Fitting a minibinder to an acidic face of a TetR/AcrR regulator

How does a small protein grip a surface that offers plenty of charge and little to bury? On this face of a Sphingomonas TetR/AcrR family transcriptional regulator, acidic side chains surround a modest patch of alanines and leucines. A binder has to cover that patch while compensating the polar groups nearby for any water it displaces.

The target sequence: MARQLFIERGFHATGIALIAKLSGVAVQQLYRDFPSKEDIIAAIVAEDCDRFADLATLNSALADDDRGGLRKWLESAASRKDNENDRLFLEIAAEASRNERIHSIFSDIRRLMSDNISRAFAGLAGSDTVQDEHRLLSEAFMIVTIGSTCTRALHQADTHLAGTKLISCLIDGVPR

The 78-residue starting binder: SESDEELEETLKRYKKILEKILKMAKKGGLKKSKQEIVLNGASYMRRKAERIAKNPKLKKLAEEVLKLIEEIREEISS

Co-folded model of the target and the binder:
Amino acid sequence: MARQLFIERGFHATGIALIAKLSGVAVQQLYRDFPSKEDIIAAIVAEDCDRFADLATLNSALADDDRGGLRKWLESAASRKDNENDRLFLEIAAEASRNERIHSIFSDIRRLMSDNISRAFAGLAGSDTVQDEHRLLSEAFMIVTIGSTCTRALHQADTHLAGTKLISCLIDGVPR
Amino acid sequence: SESDEELEETLKRYKKILEKILKMAKKGGLKKSKQEIVLNGASYMRRKAERIAKNPKLKKLAEEVLKLIEEIREEISS
């Protein structure tokens, strides 16, 4: 419900009381779980990361030296999201430029994702430690995924194949 | 928010991962660097399973996951 309200009404027009009313949840209960709408955003993003880039799968593949598992994890993390997630990303990204709490949430999530993607690339290379080349691959990965998200949200054309191809190129480019 | 079916699938995936790791740990096959990776993954899964355990429908499965995590920690520390 909150996800849809942020897309339809914008971040500023969507308050916790409105979310509680339309969700059928007591306002006091919602405030207990989410003191601010920024906390709701953080929970939404964390849930999405768990669905497509969960750390249980990453750490299992790293522990087993499972190169196929690392590839699948990276591909899942880069997988196309639905239109709702693309539009939500744009709304939140615009707010981050003028809302320091949203900016901080974005920075924390980006750091976490960059670190884990770097670990996945290091694991693909057979390296026990993350090197600068793995960090550069991680940044390229992030550029491609963010670019694909923005392109889908601004276009109705299917960009899925181009993004997938670029991600495959990054993965295939890892020295063994 | 995740559905009960999605949460159940997550716990089943965690259980499979943890069972494999426990087998490796019992055979003494975990190097020190891999032990750190395993413990980090176990901490992540513990936090998620503890939240899921608040759902009465999934509590039993979540507790099975938590038990496997504890067994792994015991094997690594022995």

All structures and binding outcomes here are computational estimates, and none has been measured. Each candidate is built from and compared with the reference, the best design so far.

1. N40L/G41Q/Y44V on the target: probable severe impairment. No reliable pose emerges. The binder's Tyr44, on helix 2, hydrogen-bonds to target Asp50 and covers Leu55 and Ala56, whereas valine is shorter and has no hydroxyl. The other two positions only graze target Asn59, though added bulk there could also contribute.

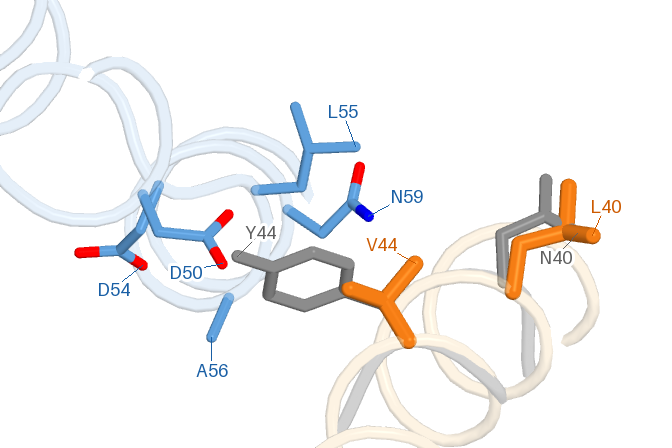
Y44V and N40L overlaid on the reference pose near target Asp50, Leu55, Ala56 and Asn59, with old side chains gray, new ones orange and target residues blue. Each close-up shows one of several predicted models, with close polar atoms joined by dashes; only those that persist from model to model count as bonds in the text.

2. Now, when it comes to R13L/M24L/Y44S, predicted binding gets much worse. The model cannot place the binder with confidence. Leucine cannot keep the helix 1 salt bridge from Arg13 to target Asp54, and serine lacks the ring of Tyr44. Either loss could outweigh the change at Met24, which only brushes target Asp64.

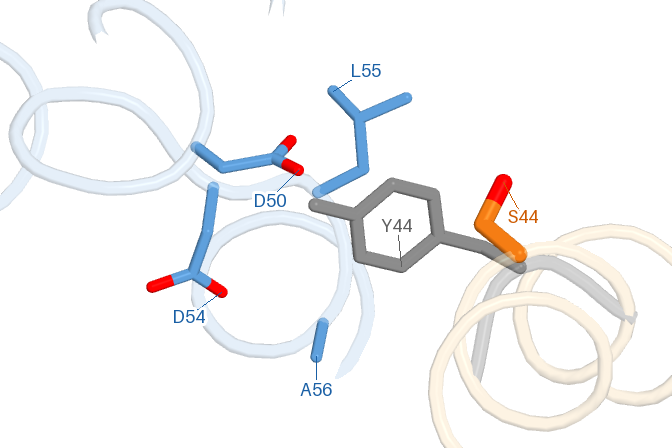
Y44S overlaid on the reference pose beside target Asp50, Leu55 and Ala56.

3. With E2K/K34R applied, binding is expected to be sharply reduced. No dependable pose remains. Reversing the binder's Glu2 looks attractive, since it lies against target Glu47. But Lys34, on helix 2, pairs with target Asp65, rests on Ala63 and hydrogen-bonds to the Leu62 backbone, an arrangement that arginine's broader tip may not fit.

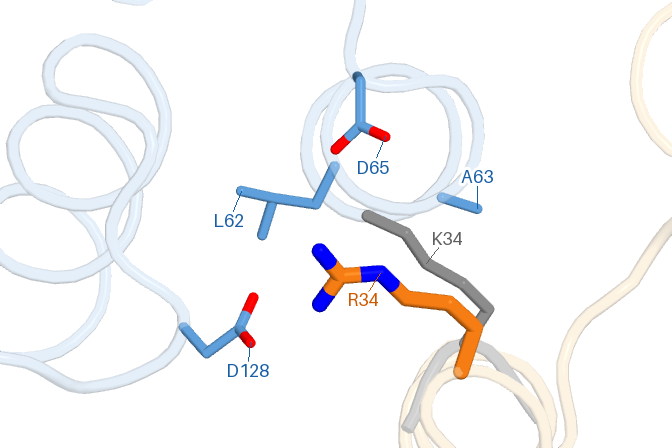
K34R overlaid on the reference pose near target Leu62, Ala63 and Asp65.

4. K34E/I37A on the target: a large predicted impairment. The binder has no convincing placement. Glutamate would face target Asp65 with a like charge, while alanine gives up much of the surface that the binder's Ile37 lays against target Asn59, Leu62 and Ala63.

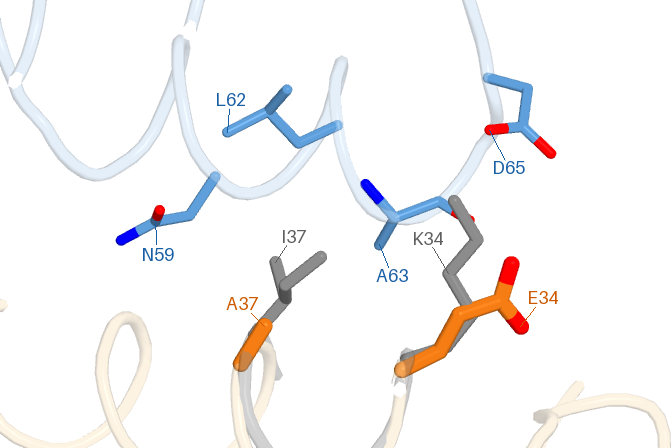
K34E and I37A overlaid on the reference pose near target Asn59, Leu62, Ala63 and Asp65.

5. When it comes to S1L/I17L/G41R, modelled binding gets far worse. The pose becomes uncertain. The binder's Ser1 meets target Glu47 through a backbone hydrogen bond, which leucine need not break. Likelier causes are the reshaping of Ile17, which sits against target Ala56 and Ser60, or crowding by arginine near target Asn59.

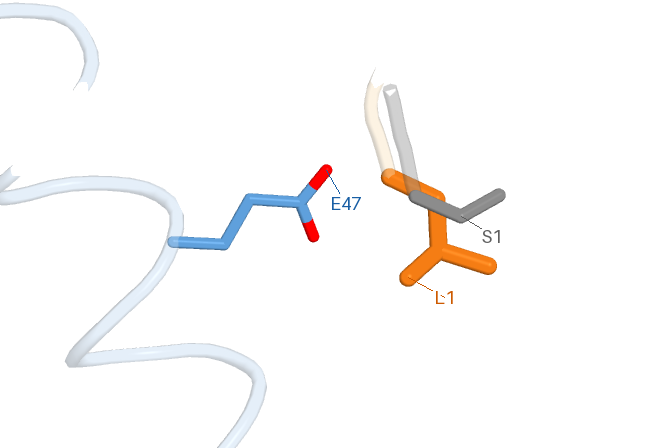
S1L overlaid on the reference pose beside target Glu47.

6. With E2R/K34R applied, predicted binding is greatly reduced. Again there is no trustworthy pose. Both candidates carrying Arg34 suggest that keeping the charge may not preserve lysine's fit at target Leu62 and Asp65. Both also make binder position 2 positive, so the effects cannot be separated.

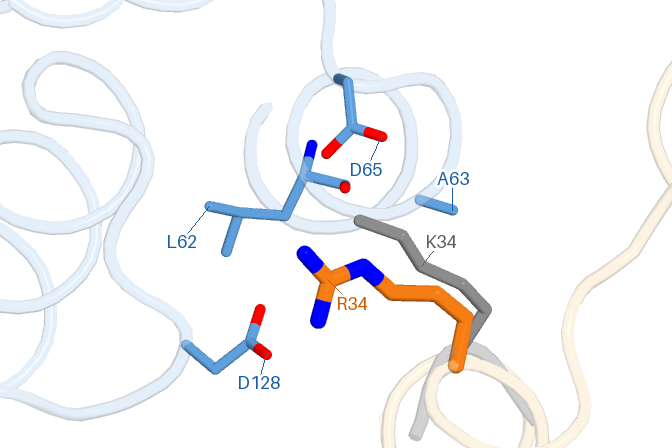
K34R overlaid on the reference pose beside target Leu62, Ala63 and Asp65.

7. E6D/I37K/K48G on the target: probable major impairment. No clear binding mode survives. The binder's Glu6 pairs with target Arg51, and aspartate has less reach. Glycine removes the Lys48 bridge to target Asp50 and may loosen helix 2, while Lys37 puts a charge where isoleucine covered target Leu62 and Ala63.

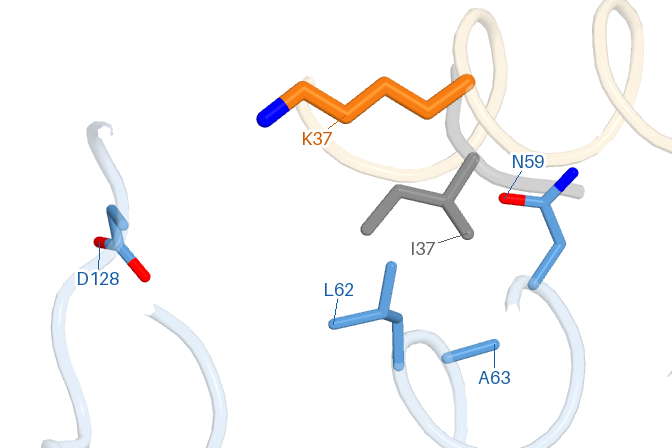
I37K overlaid on the reference pose near target Asn59, Leu62 and Ala63.

8. Now, when it comes to I37H, predicted binding gets better. Histidine still lies against target Leu62 and Ala63, and it trades the packing on Asn59 for a hydrogen bond to target Arg119. The binder's Glu2 also stops pressing on target Glu47. A ring that can both pack and hydrogen-bond seems to suit this border between nonpolar and polar surface, and this candidate becomes the reference.

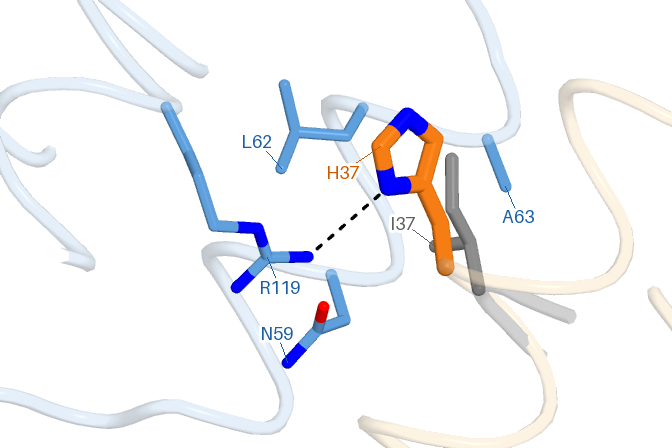
I37H among target Asn59, Leu62, Ala63 and Arg119.

9. With S1R/R13L/Y14L applied, binding is expected to fall steeply. The model finds no secure pose. The binder's Arg13 now engages both Asp54 and Thr57 on the target, and leucine can reproduce neither polar bond. Next door, Tyr14 loses the ring that covers target Ala56. Ser1 has only marginal contacts to lose.

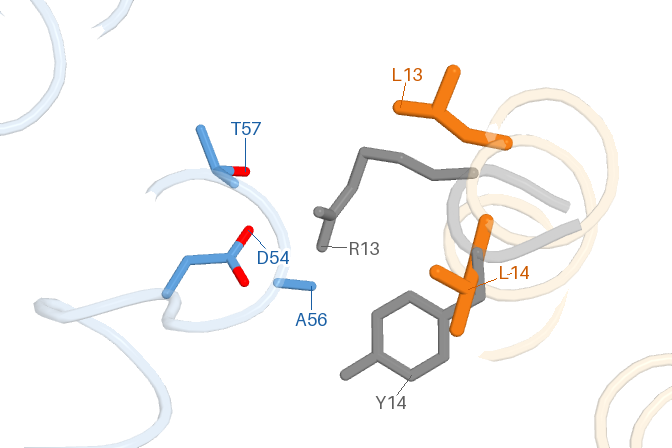
R13L and Y14L overlaid on the reference pose near target Asp54, Ala56 and Thr57.

10. S33T/E50I on the target: probable impairment. Binder position 33 skims target Asp128 before and after, and position 50 makes no lasting contact either way, so the contacts do not explain the drop. Two new beta-branched side chains might suit helix 2 less well.

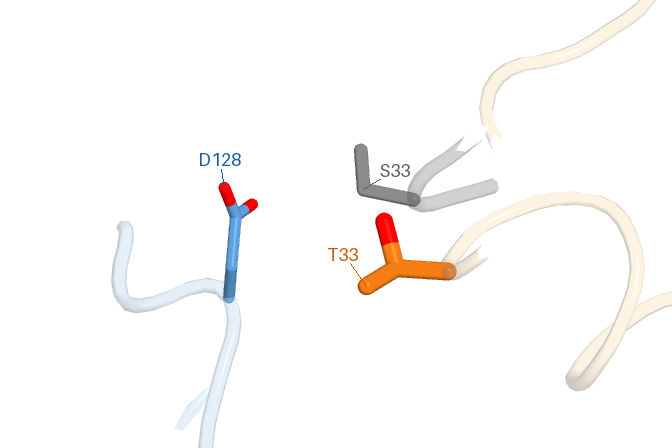
S33T beside target Asp128.

11. When it comes to M24N/N40L, computed binding gets better. Asn24 drops methionine's faint contact with target Asp64, and Leu40 grazes target Asn59 and Arg119 just as asparagine did. Nothing in these contacts accounts for the gain. Both mutations pass into the new reference.

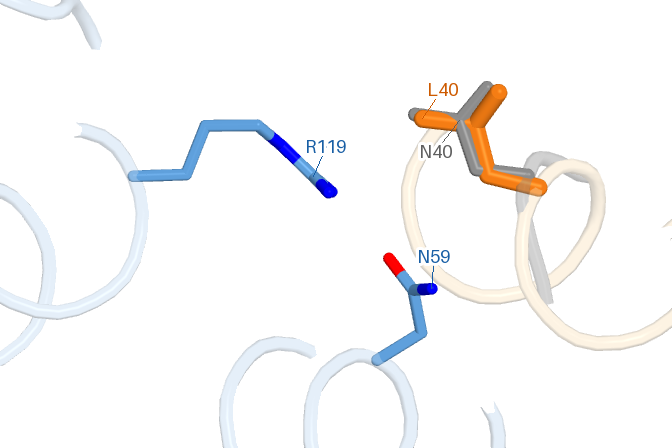
N40L near target Asn59 and Arg119.

12. With E2W/Y14I/H37I applied, predicted binding is heavily reduced. The placement is no longer reliable. Restoring the binder's Ile37 forfeits the hydrogen bond to target Arg119, yet the starting design docked with that residue. This suggests a further cost from losing the Tyr14 ring over target Ala56, or from bulky Trp2 near target Glu47.

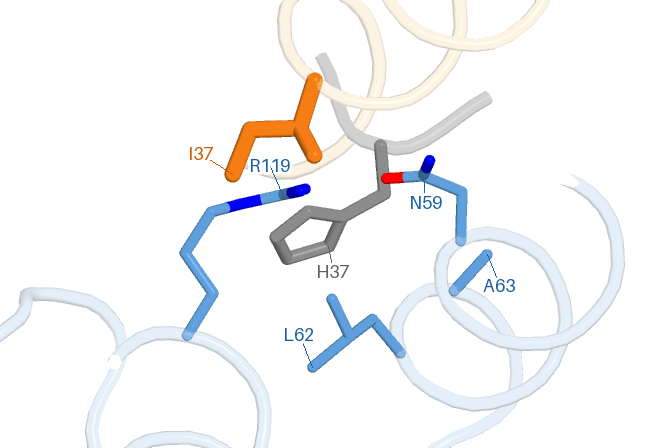
H37I overlaid on the reference pose near target Leu62, Ala63 and Arg119.

13. E2R/E6D/Y14F on the target: a large predicted impairment. Binder positions 2 and 6 lose their light contacts with target Glu47 and Arg51, so Arg2 gains no salt bridge. Phe14 still covers target Ala56. These small changes do not readily explain so large a drop.

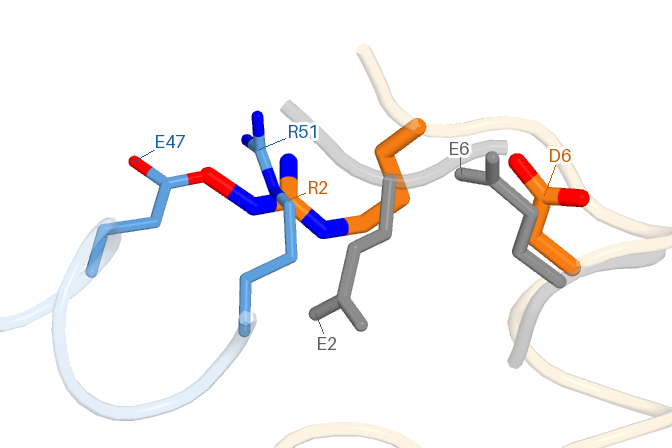
E2R and E6D near target Glu47 and Arg51.

14. Now, when it comes to R13Y/I17M/V38I, predicted binding gets much worse. No credible pose is found. Tyrosine cannot supply the charge that the binder's Arg13 offers target Asp54. Methionine changes the shape resting on target Ala56, and Ile38 adds bulk near target Ala63, so the cause may be shared.

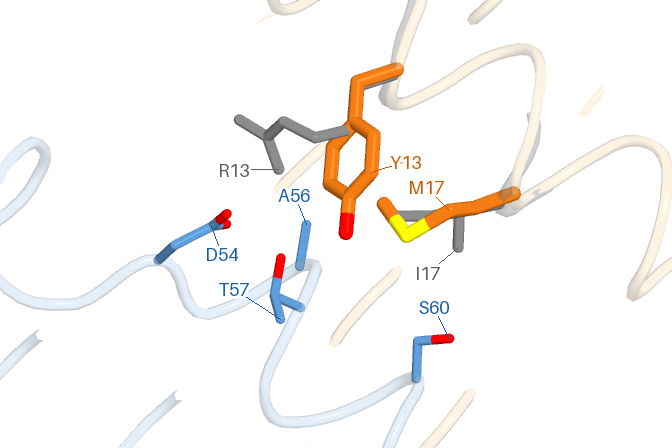
R13Y and I17M overlaid on the reference pose near target Asp54, Ala56, Thr57 and Ser60.

15. With R13K/I21F/L40N applied, binding is predicted to be enhanced. Lys13 keeps both the salt bridge to target Asp54 and the hydrogen bond to Thr57. Phe21, on helix 1, reaches target Ser60 where isoleucine made no stable contact, and the restored Asn40 stays peripheral. Elsewhere, the binder's Ile17 regains its packing on target Ser60 and Lys31 pairs with target Asp128. Broader coverage plausibly explains the gain, and all three mutations enter the reference.

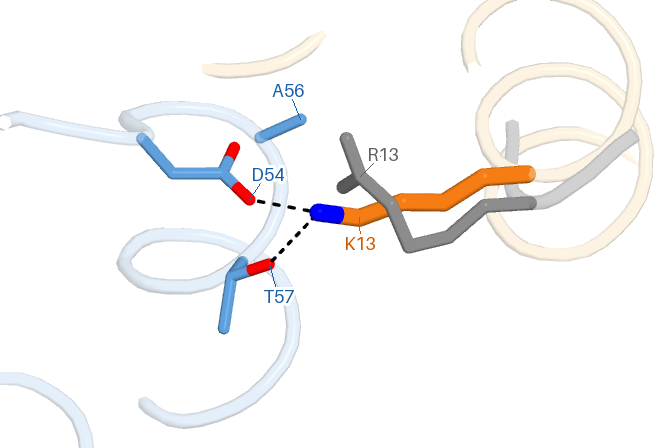
R13K beside target Asp54, Ala56 and Thr57.

16. H37F/M45R on the target: probable severe impairment. The model settles on no firm pose. Phenylalanine keeps a ring at binder position 37 but cannot hydrogen-bond to target Arg119. Arginine brings a charge to where the binder's Met45 covers target Ala56, which may be costly to bury.

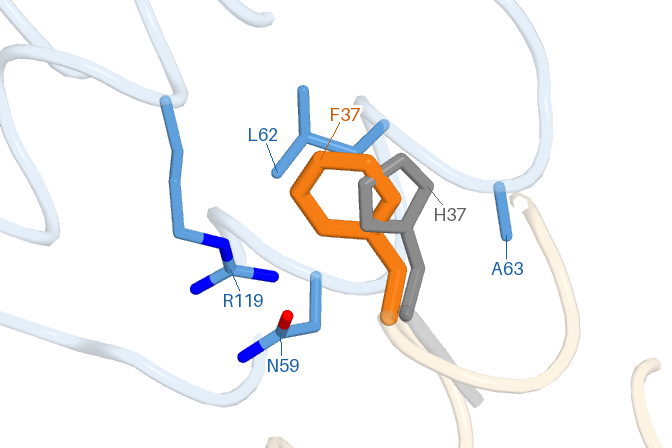
H37F overlaid on the reference pose near target Leu62, Ala63 and Arg119.

17. When it comes to E9K/F21I/Y44V, modelled binding gets worse. Ile21 loses contact with target Ser60, and Val44 keeps target Leu55 but lets go of Ala56. Position 9 stays clear of the target. The binder also loses the Ile17 contact with target Ala56 and the Lys31 bridge to target Asp128, consistent with smaller side chains leaving a looser fit.

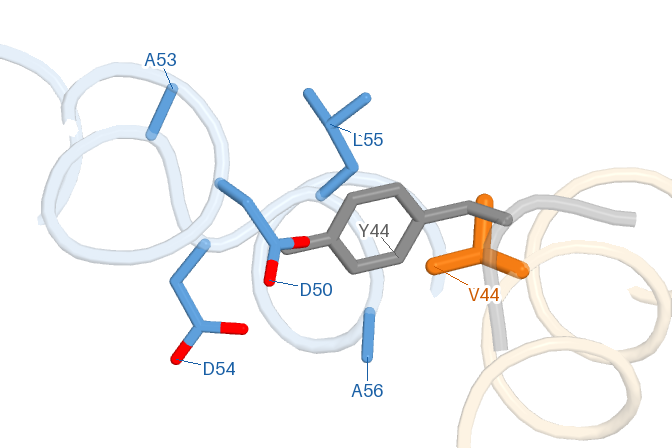
Y44V near target Asp50, Leu55 and Ala56.

Candidate 15 is the best design overall, with a confidently modelled interface and far better predicted binding than the start. It carries R13K/I21F/M24N/I37H, with position 40 back at asparagine.

The final sequence: SESDEELEETLKKYKKILEKFLKNAKKGGLKKSKQEHVLNGASYMRRKAERIAKNPKLKKLAEEVLKLIEEIREEISS

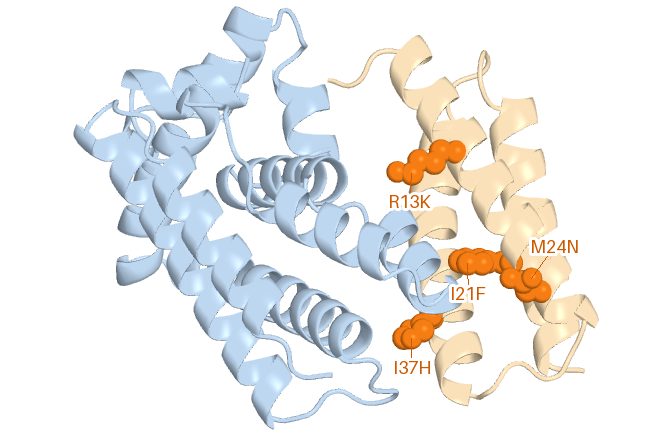
The final complex, with the target pale blue, the binder pale orange and side chains that differ from the start shown as orange spheres.

For this target, the predictions favor a well-covered center ringed by positive charge. The binder's Tyr14, Ile17, Tyr44 and Met45 supply sizeable uncharged side chains around target Ala56, with Tyr44 extending to Leu55, and Ile17 and Phe21 covering Ser60. Binder position 37 does best with histidine, which packs against target Leu62 and Ala63 while hydrogen-bonding to Arg119. It is the only mutation tested alone.

Around that center, binder Lys13 pairs with target Asp54, Lys20 with Asp64, Lys31 with Asp128, Lys34 with Asp65, and binder Arg51 with target Asp50. Position 13 accepts either lysine or arginine, while position 34 is safest left as lysine.

The predictions argue against shrinking the aromatic side chains, removing the charge at binder position 13, or putting charges on the nonpolar patch. Making binder position 2 positive brings no sign of benefit either. These cautions all come from combined mutations, so the cost of each one remains an inference.